Engineer: The target is a trafficking protein particle complex subunit from Pichiaceae: MSYYFVILGSTNEPLYELDIGTYRQNGDGSINFPAEINELKQFIANASLDILENVQFKSNQIFFKNIDSFYGYSIDIYLTQGNTKFVILTNCKNYDESIRQFCIEINEIYVKKILSPFYDSNTPIRSKVFDAKVRQLVKKYL

The starting nanobody, numbered sequentially along its chain: QVQLQESGGGLVQPGGSLRLSCAASGTDISKSLTGWYRQAPGKERELVASIYRRGRTYYAESVEGRFTISRDNVKNTLYLQMNSLKPEDTAMYYCRDYSKNSWGQGTQVTVSS

The predicted pose of the binder on its target:
């Protein structure tokens, strides 16, 4: 079972990316995207935002589960204030509430990071402390 | 069940143009991630271009600006317009539907003076 997690900034450039293997749902802890999905996952994450443009103004939702699916994979998107998007590509099933809670807590640490006077807006997040906190939330929810 | 049939390959001089077609059945390309791959003899298949269901496109750096992927959703057909062809574009070209994990049989493109 695998997740691809990416934070896309207001210009849709990746600010943070993580490939996740899990033991849950009979996973073996390995990252096992098919090669063809793996080579296109960044493109898929960005292109899925075009689907969101059709639906995001028709509701008050901030978490959009399974906005597209193919080849056993699904895409979830969490909209933040300030037009930052958290995109998750996964083949894990029935894990939507765990993903939602993950995104909520990711948003808390993300907001604290971008409010820092030393963070340049809309630039890659290279903090090891941020990465460690993300990985702690991965263990907690995913 | 899924059938992808490529056509439009052939022999062309450097600087020439070709338009490849991929007629699809058993899948709806308007709701799929689809694309073109190519394989030169003795090499692995490489991604050339992809198009996602909302029309966003991706191109390999080696073909950017020269090739255009498009589709006709009514005819359920994927296209690759290849302009300014170079000898290094010589390969068997394959259509792919990622949503159904399906490949076409290929069409040969040869660029030679």
């Amino acid at each position: 079972m695998s997740y691809y997690f990416v934070i896309l900034g207001s210009t849709n450039e990746p600010l943070y990316e993580l490939d996740i293997g899990t033991y849950r749902q009979n996973g073996d802890g390995s990252i096992n995207f098919p090669a063809e999905i793996n080579e296109l996952k960044q493109f898929i994450a960005n292109a899925s935002l075009d689907i969101l443009e059709n639906v995001q103004f028709k509701s008050n939702q901030i978490f959009f589960k399974n906005i597209d699916s193919f080849y056993g994979y699904s895409i979830d998107i969490y909209l933040t204030q300030g037009n930052t998007k958290f995109v998750i590509l996964t083949n894990c099933k029935n894990y939507d509430e765990s993903i939602r809670q993950f995104c909520i807590e990711i948003n808390e640490i993300y907001v604290k990071k971008i409010l820092s006077p030393f963070y340049d807006s809309n630039t890659p997040i290279r903090s090891k402390v941020f990465d460690a906190k993300v990985r702690q939330l991965v263990k907690k929810y995913l | 069940q899924v059938q992808l049939q490529e056509s439009g390959g052939g022999l062309v001089q450097p600087g020439g143009s070709l338009r490849l077609s991929c007629a699809a059945s058993g899948t709806d390309i308007s709701k799929s991630l689809t694309g073109w791959y190519r394989q030169a003899p003795g090499k692995e298949r490489e991604l050339v271009a992809s198009i996602y269901r909302r029309g966003r496109t991706y191109y390999a750096e080696s073909v950017e600006g020269r090739f255009t992927i498009s589709r006709d959703n009514v005819k359920n057909t994927l296209y690759l317009q290849m302009n300014s062809l170079k000898p290094e574009d010589t390969a068997m070209y394959y259509c792919r539907d990622y949503s159904k994990n399906s490949w076409g049989q290929g069409t040969q493109v040869t660029v030679s003076s």

Analyst: Every structure and outcome here is a computed prediction, with no laboratory measurement behind it.

Engineer: The first step changes binder Tyr52 to Phe and Arg54 to Leu. The tyrosine touches target Phe43, Ala47, Ser48 and Phe70 and hydrogen-bonds to Asp68; the arginine meets target Asp50 and Asn54. Is tighter binding predicted?

Analyst: No, far weaker, with no reliable pose. Both replacements remove hydrogen-bonding groups, so either could be responsible.

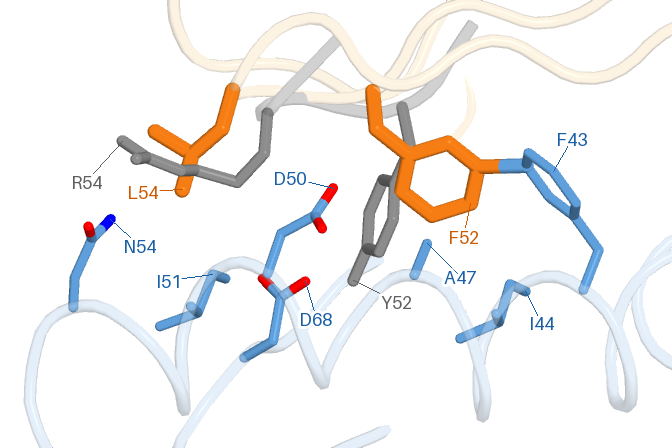
Tyr52 to Phe and Arg54 to Leu near target Asp50 and Asp68, with old side chains gray, new ones orange and target residues blue. Only one of the repeated predictions is pictured each time, with dashes for its possible hydrogen bonds; the description keeps to bonds found in a majority of the models.

Engineer: Binder Ser50 grazes target Leu40 and Phe43, and binder Asn101 rests against target Tyr71. Do Ser50 to Asp and Asn101 to Asp make the modelled association less stable?

Analyst: Yes, much less, and no convincing complex forms. Added negative charge probably suits this hydrophobic, acid-rimmed surface poorly.

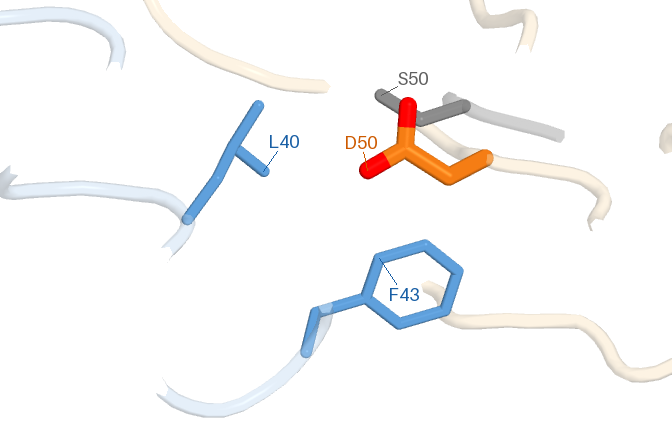
Ser50 to Asp beside target Leu40 and Phe43.

Engineer: Would binder Tyr52 to His and Arg56 to Val strengthen the predicted grip? The tyrosine bonds to target Asp68; the arginine covers target Phe43 and Ala47 and forms a salt bridge with Asp50.

Analyst: No, it weakens sharply, leaving the placement uncertain. Smaller side chains may sacrifice both packing and polar contacts.

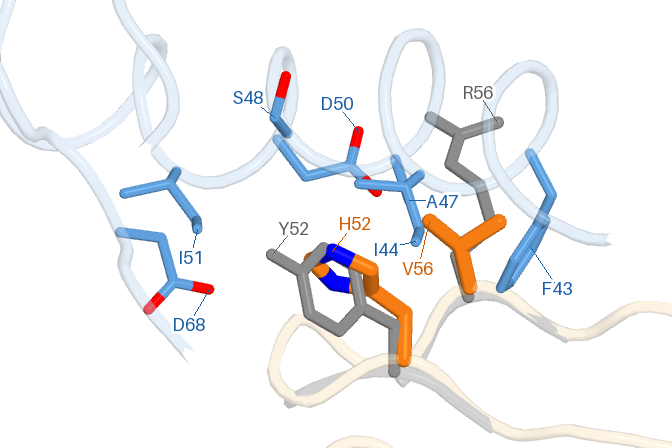
Tyr52 to His and Arg56 to Val, overlaid on the earlier pose near target Phe43, Asp50 and Asp68.

Engineer: Take binder Arg54 to Lys, Tyr58 to Phe and Tyr98 to Leu. The arginine contacts target Asp50 and Asn54, both tyrosines touch target Leu40, and Tyr58 also meets target Phe43. Is the prediction better, worse or tied?

Analyst: Better, making this the best design so far. Lys54 forms a salt bridge with target Glu53 and a backbone hydrogen bond to Asp50. Phe58 adds target Glu39, Leu98 makes only light contacts, and binder Tyr37 gains a hydrogen bond to target Glu36. The new charge pair may help, but no replacement is isolated.

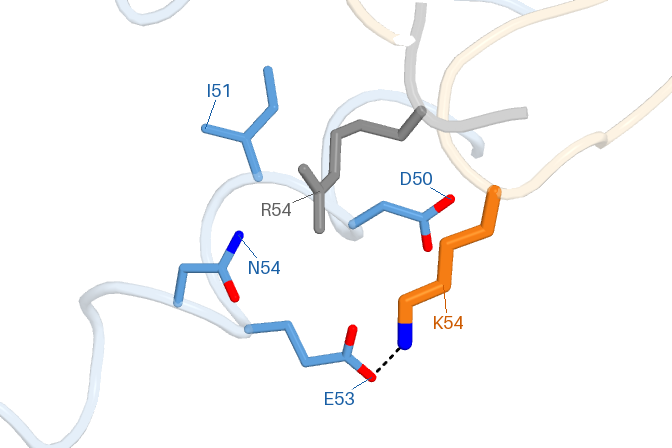
Arg54 to Lys beside target Asp50, Glu53 and Asn54.

Engineer: In that design, binder Arg56 pairs with target Asp50, and Phe58 lies against target Glu39, Leu40 and Phe43. After Arg56 to Asp and Phe58 to Tyr, does predicted binding go down?

Analyst: No, it stays about level, and neither is kept. Asp56 still touches target Phe43 and Ala47 but sits near the like charge of Asp50. Tyr58 adds a hydrogen bond to target Glu39, which may compensate, or the salt bridge may simply matter little.

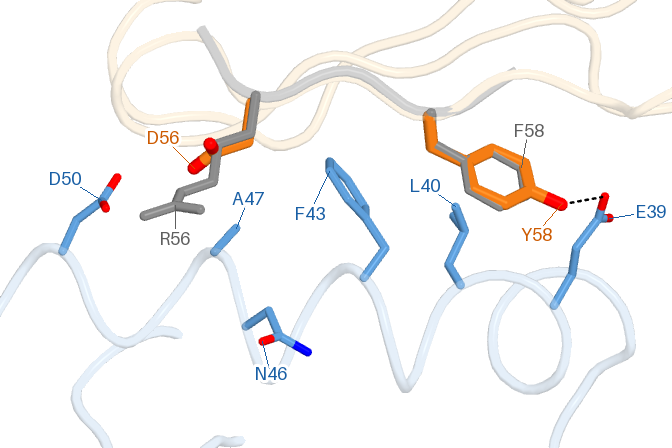
Arg56 to Asp and Phe58 to Tyr near target Glu39, Phe43 and Asp50.

Engineer: Next come binder Tyr52 to Val and Lys54 to Arg. The tyrosine contacts target Phe43, Ala47, Asp68 and Phe70; the lysine pairs with target Glu53. Is this expected to bind more tightly than the best design so far?

Analyst: No, far less tightly, without a dependable pose. The starting design accommodates Arg54, so suspicion falls on valine, probably too short to replace the ring.

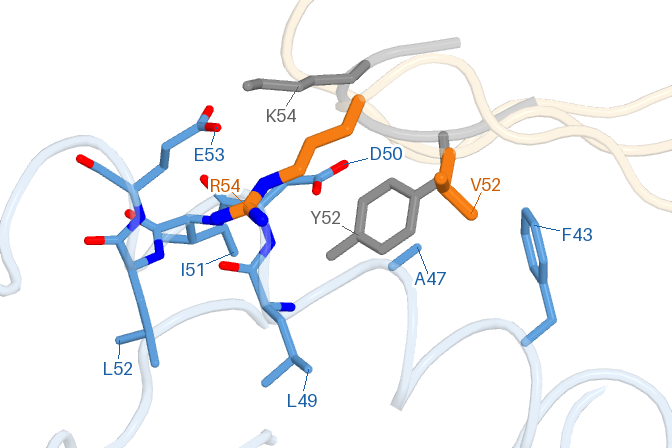
Tyr52 to Val and Lys54 to Arg, overlaid on the earlier pose near target Phe43 and Glu53.

Engineer: Do binder Phe58 to Val and Asn101 to Val destabilize the computed association? The ring touches target Glu39, Leu40 and Phe43, and the asparagine target Tyr71.

Analyst: Yes, greatly, and the binder finds no clear position. Losing the ring's broad hydrophobic contact is a plausible cause, though Val101 could contribute.

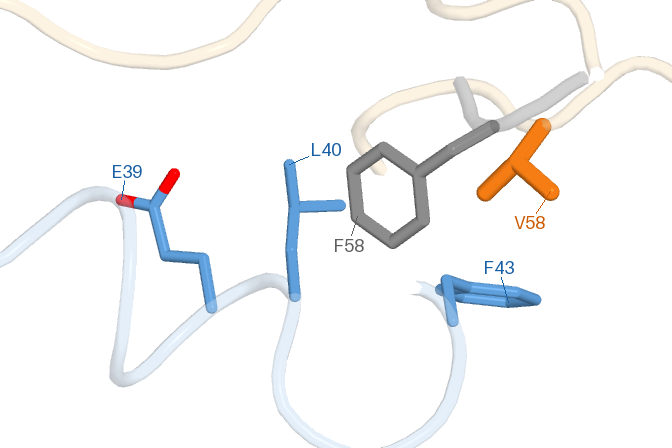
Phe58 to Val beside target Glu39, Leu40 and Phe43.

Engineer: Binder Arg56 spans target Phe43, Ala47 and Asp50, while Asn101 meets target Tyr71. Would Arg56 to Trp and Asn101 to Trp strengthen the modelled grip?

Analyst: No, they weaken it severely. No trustworthy arrangement emerges, perhaps because one or both bulky rings cannot fit.

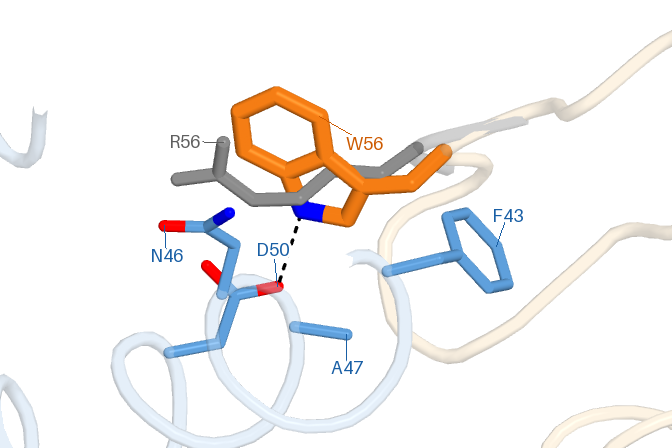
Arg56 to Trp beside target Phe43, Ala47 and Asp50.

Engineer: Now binder Tyr52 to Val comes with Phe58 to Tyr. Both existing rings touch target Phe43, and Tyr52 bonds to target Asp68. Better, worse or a tie in the predictions?

Analyst: Far worse, with the pose unresolved. Tyr58 is tolerated in earlier designs, which again points to the loss of Tyr52.

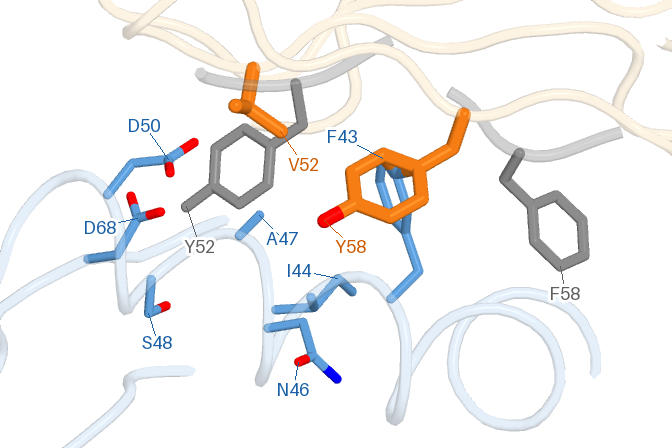
Tyr52 to Val and Phe58 to Tyr near target Phe43, Ala47 and Asp68.

Engineer: Does expected binding drop with binder Ser50 to Phe and Arg56 to His? The serine only brushes target Leu40 and Phe43; the arginine pairs with target Asp50.

Analyst: No, it rises, and both replacements join the best design so far. Phe50 presses against target Leu40. His56 keeps contact with target Phe43 and Ala47 and hydrogen-bonds to Asp50, while binder Leu98 settles against target Tyr71. Fuller hydrophobic coverage could explain the gain, consistent with the poor result involving aspartate at binder position 50, but histidine may share the credit.

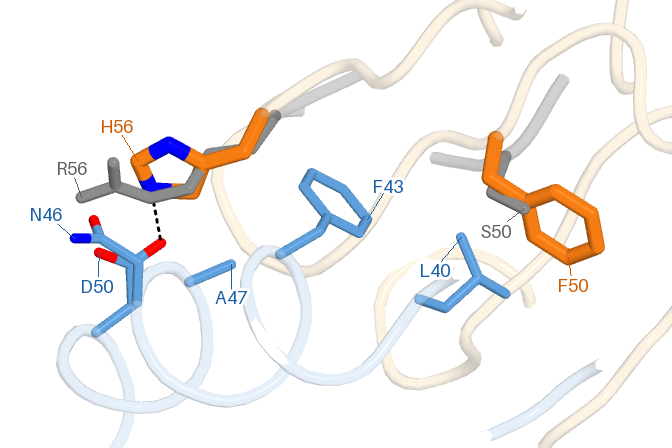
Arg56 to His and Ser50 to Phe near target Leu40, Phe43 and Asp50.

Engineer: From there, consider binder Arg53 to Ile, Lys54 to Gln and Asn101 to Thr. The first two form salt bridges with target Asp68 and Glu53 respectively; the third touches target Tyr71. Is computed binding tighter?

Analyst: No, much looser, with no credible pose. Removing two positive charges that face acidic residues is the likely cost.

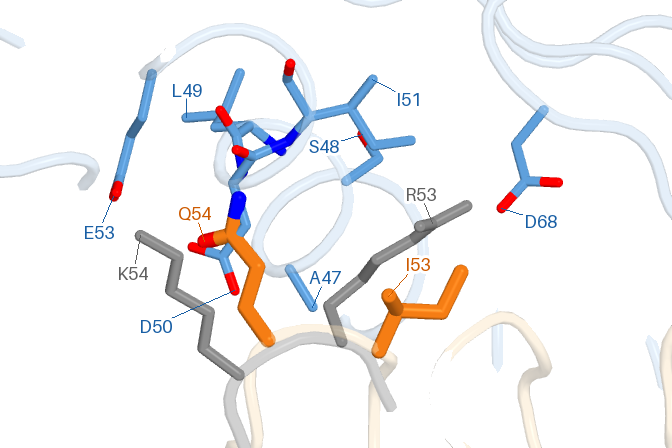
Arg53 to Ile and Lys54 to Gln, overlaid on the earlier pose near target Glu53 and Asp68.

Engineer: Binder Arg53 touches target Asp50 and Ile51 besides pairing with Asp68, and binder Ser99 skims target Ser69, Phe70 and Tyr71. Do Arg53 to Lys and Ser99 to His make the predicted complex less stable?

Analyst: No, more stable, and both carry forward. Lys53 retains the salt bridge and touches target Ala47. His99 hydrogen-bonds to target Asp68 and lies against Phe70, which binder Leu98 now also contacts more closely. Engaging that patch more fully probably helps, although the two effects cannot be separated.

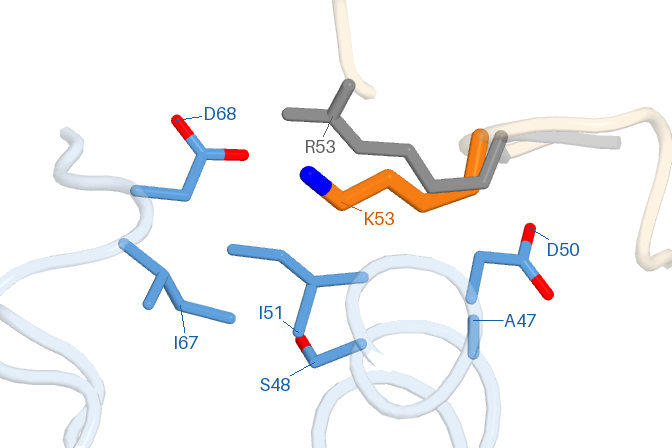
Arg53 to Lys beside target Ala47 and Asp68.

Engineer: Would binder Tyr52 to Ile and Leu98 to Val improve the expected grip? Tyr52 now contacts target Phe43, Ile44, Ala47 and Asp68, and Leu98 meets target Glu36 and Phe70.

Analyst: No, it becomes far weaker, and the docking is uncertain. Hydrophobic character alone seems insufficient: both replacements shorten the reach, and isoleucine lacks the hydroxyl.

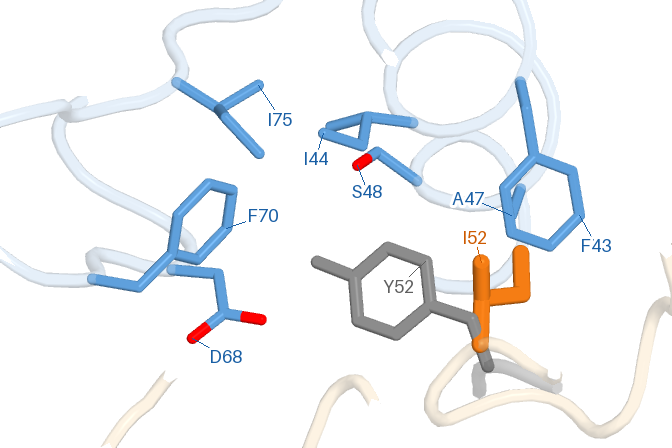
Tyr52 to Ile, overlaid on the earlier pose near target Phe43, Ile44 and Asp68.

Engineer: Binder Lys53 pairs with target Asp68, and His56 contacts target Phe43, Ala47 and Asp50. Is Lys53 to Arg with His56 to Asn predicted to be better, worse or level?

Analyst: Much worse. Arg53 lies against target Asp50 and Ile51 without the Asp68 salt bridge. Asn56 keeps the hydrogen bond to target Asp50 but loses Ala47, and binder Tyr52 loses target Ile44. Arginine makes that bridge in earlier designs, so the trouble may lie in asparagine's thinner packing or in the combination.

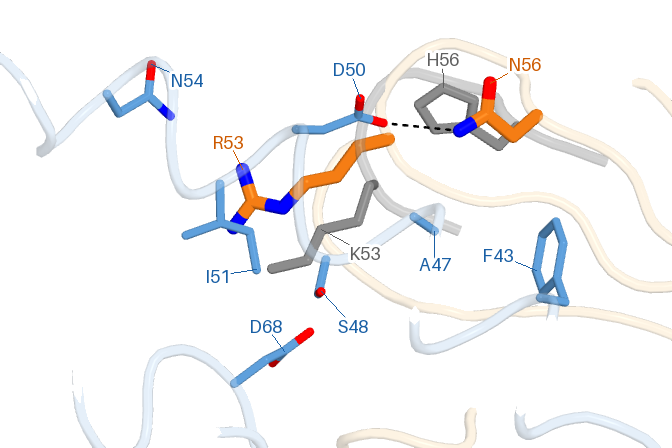
His56 to Asn and Lys53 to Arg near target Phe43, Asp50 and Asp68.

Engineer: After binder Ile51 to Leu and Tyr52 to Arg, does modelled binding fall? The isoleucine has no consistent contact; the tyrosine links the target's Phe43 helix to its Asp68 strand.

Analyst: Yes, steeply. Leu51 only grazes target Phe43. Arg52 pairs with target Asp50 and bonds to the backbone of Asn46, while binder Lys53 loses its bridge to target Asp68. The new helix contacts apparently cannot repay two lost links to that aspartate.

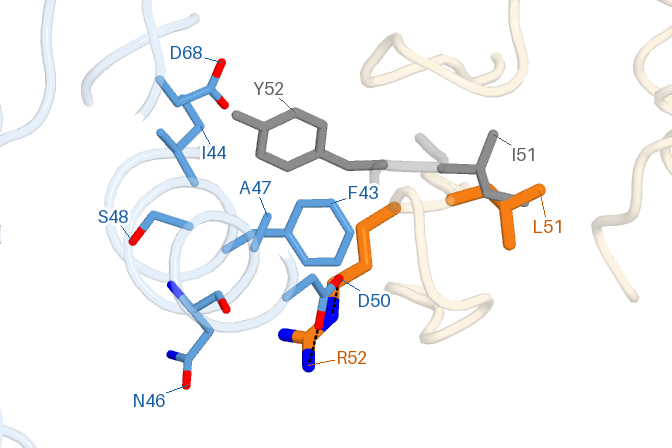
Tyr52 to Arg and Ile51 to Leu near target Asn46, Asp50 and Asp68.

Engineer: Binder Thr57 scarcely reaches target Phe43, and Leu98 rests against target Glu36 and Phe70. Do Thr57 to Ser and Leu98 to Glu give tighter predicted binding?

Analyst: No, far weaker, with no settled pose. Repulsion between the new glutamate and target Glu36 is a reasonable guess.

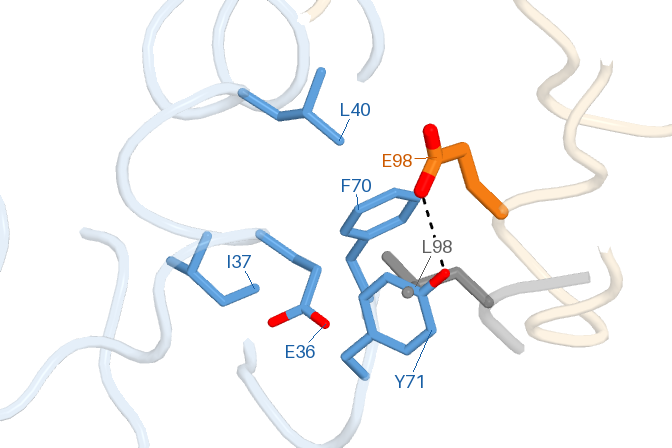
Leu98 to Glu beside target Glu36, Leu40 and Phe70.

Engineer: Do binder Tyr52 to Leu and Phe58 to Ala reduce computed stability? Both rings touch target Phe43; the first also bonds to target Asp68, and the second covers target Leu40.

Analyst: Yes, by a large margin, and the binder cannot be placed reliably. Removing both rings probably strips away much of the central packing.

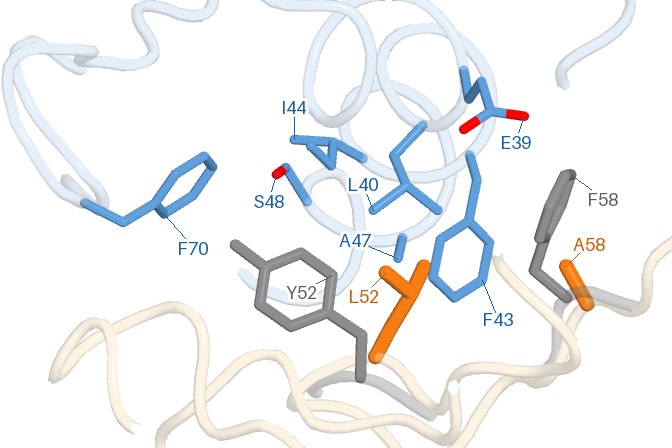
Tyr52 to Leu and Phe58 to Ala, overlaid on the earlier pose near target Leu40 and Phe43.

Engineer: Would binder Phe50 to Tyr, Tyr52 to Phe and His99 to Trp strengthen the predicted hold? Phe50 touches target Leu40, and the other two hydrogen-bond to target Asp68.

Analyst: No, it weakens greatly, with no convincing pose. All three stay aromatic, which suggests that ring size and the placement of polar groups matter.

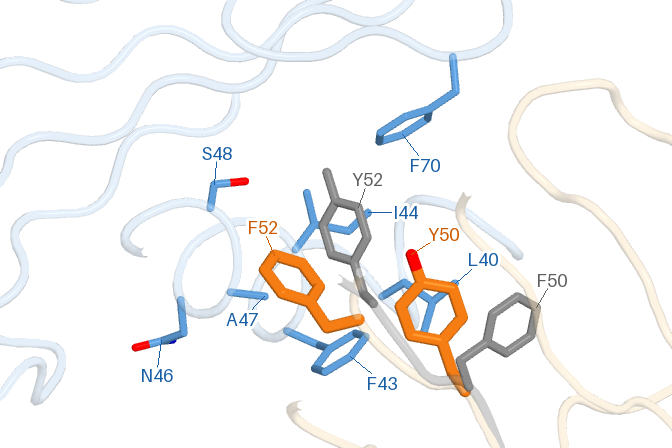
Tyr52 to Phe and Phe50 to Tyr, overlaid on the earlier pose near target Leu40, Phe43 and Phe70.

Engineer: Which design is best overall?

Analyst: The one carrying Ser50 to Phe, Arg53 to Lys, Arg54 to Lys, Arg56 to His, Tyr58 to Phe, Tyr98 to Leu and Ser99 to His. It has a confidently modelled interface and is predicted to bind far better than the start: QVQLQESGGGLVQPGGSLRLSCAASGTDISKSLTGWYRQAPGKERELVAFIYKKGHTFYAESVEGRFTISRDNVKNTLYLQMNSLKPEDTAMYYCRDLHKNSWGQGTQVTVSS

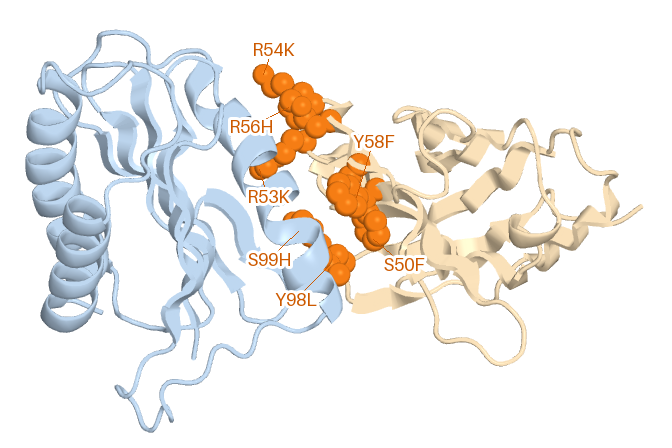
The whole final complex, with the target pale blue, the binder pale orange and side chains that differ from the start as orange spheres.

Engineer: What does this target want from a binder?

Analyst: The predictions favor aromatic packing on the target helix bearing Leu40, Phe43, Ile44 and Ala47, supplied by binder Phe50, Tyr52 and Phe58. Binder Leu98 and His99 cover target Phe70.

Around that core, they favor positive charges and hydrogen-bond donors facing the target's acids. Binder Tyr52, Lys53 and His99 converge on target Asp68, binder Lys54 and His56 engage target Glu53 and Asp50, and binder Tyr37 and Arg96 meet target Glu36.

Above all, they favor keeping binder Tyr52: every variant without it fares far worse, although each carries other replacements. With the same caution, they argue against small side chains at binder position 58, acids at 50 or 98, paired tryptophans at 56 and 101, and removing the positive charges at 53 and 54.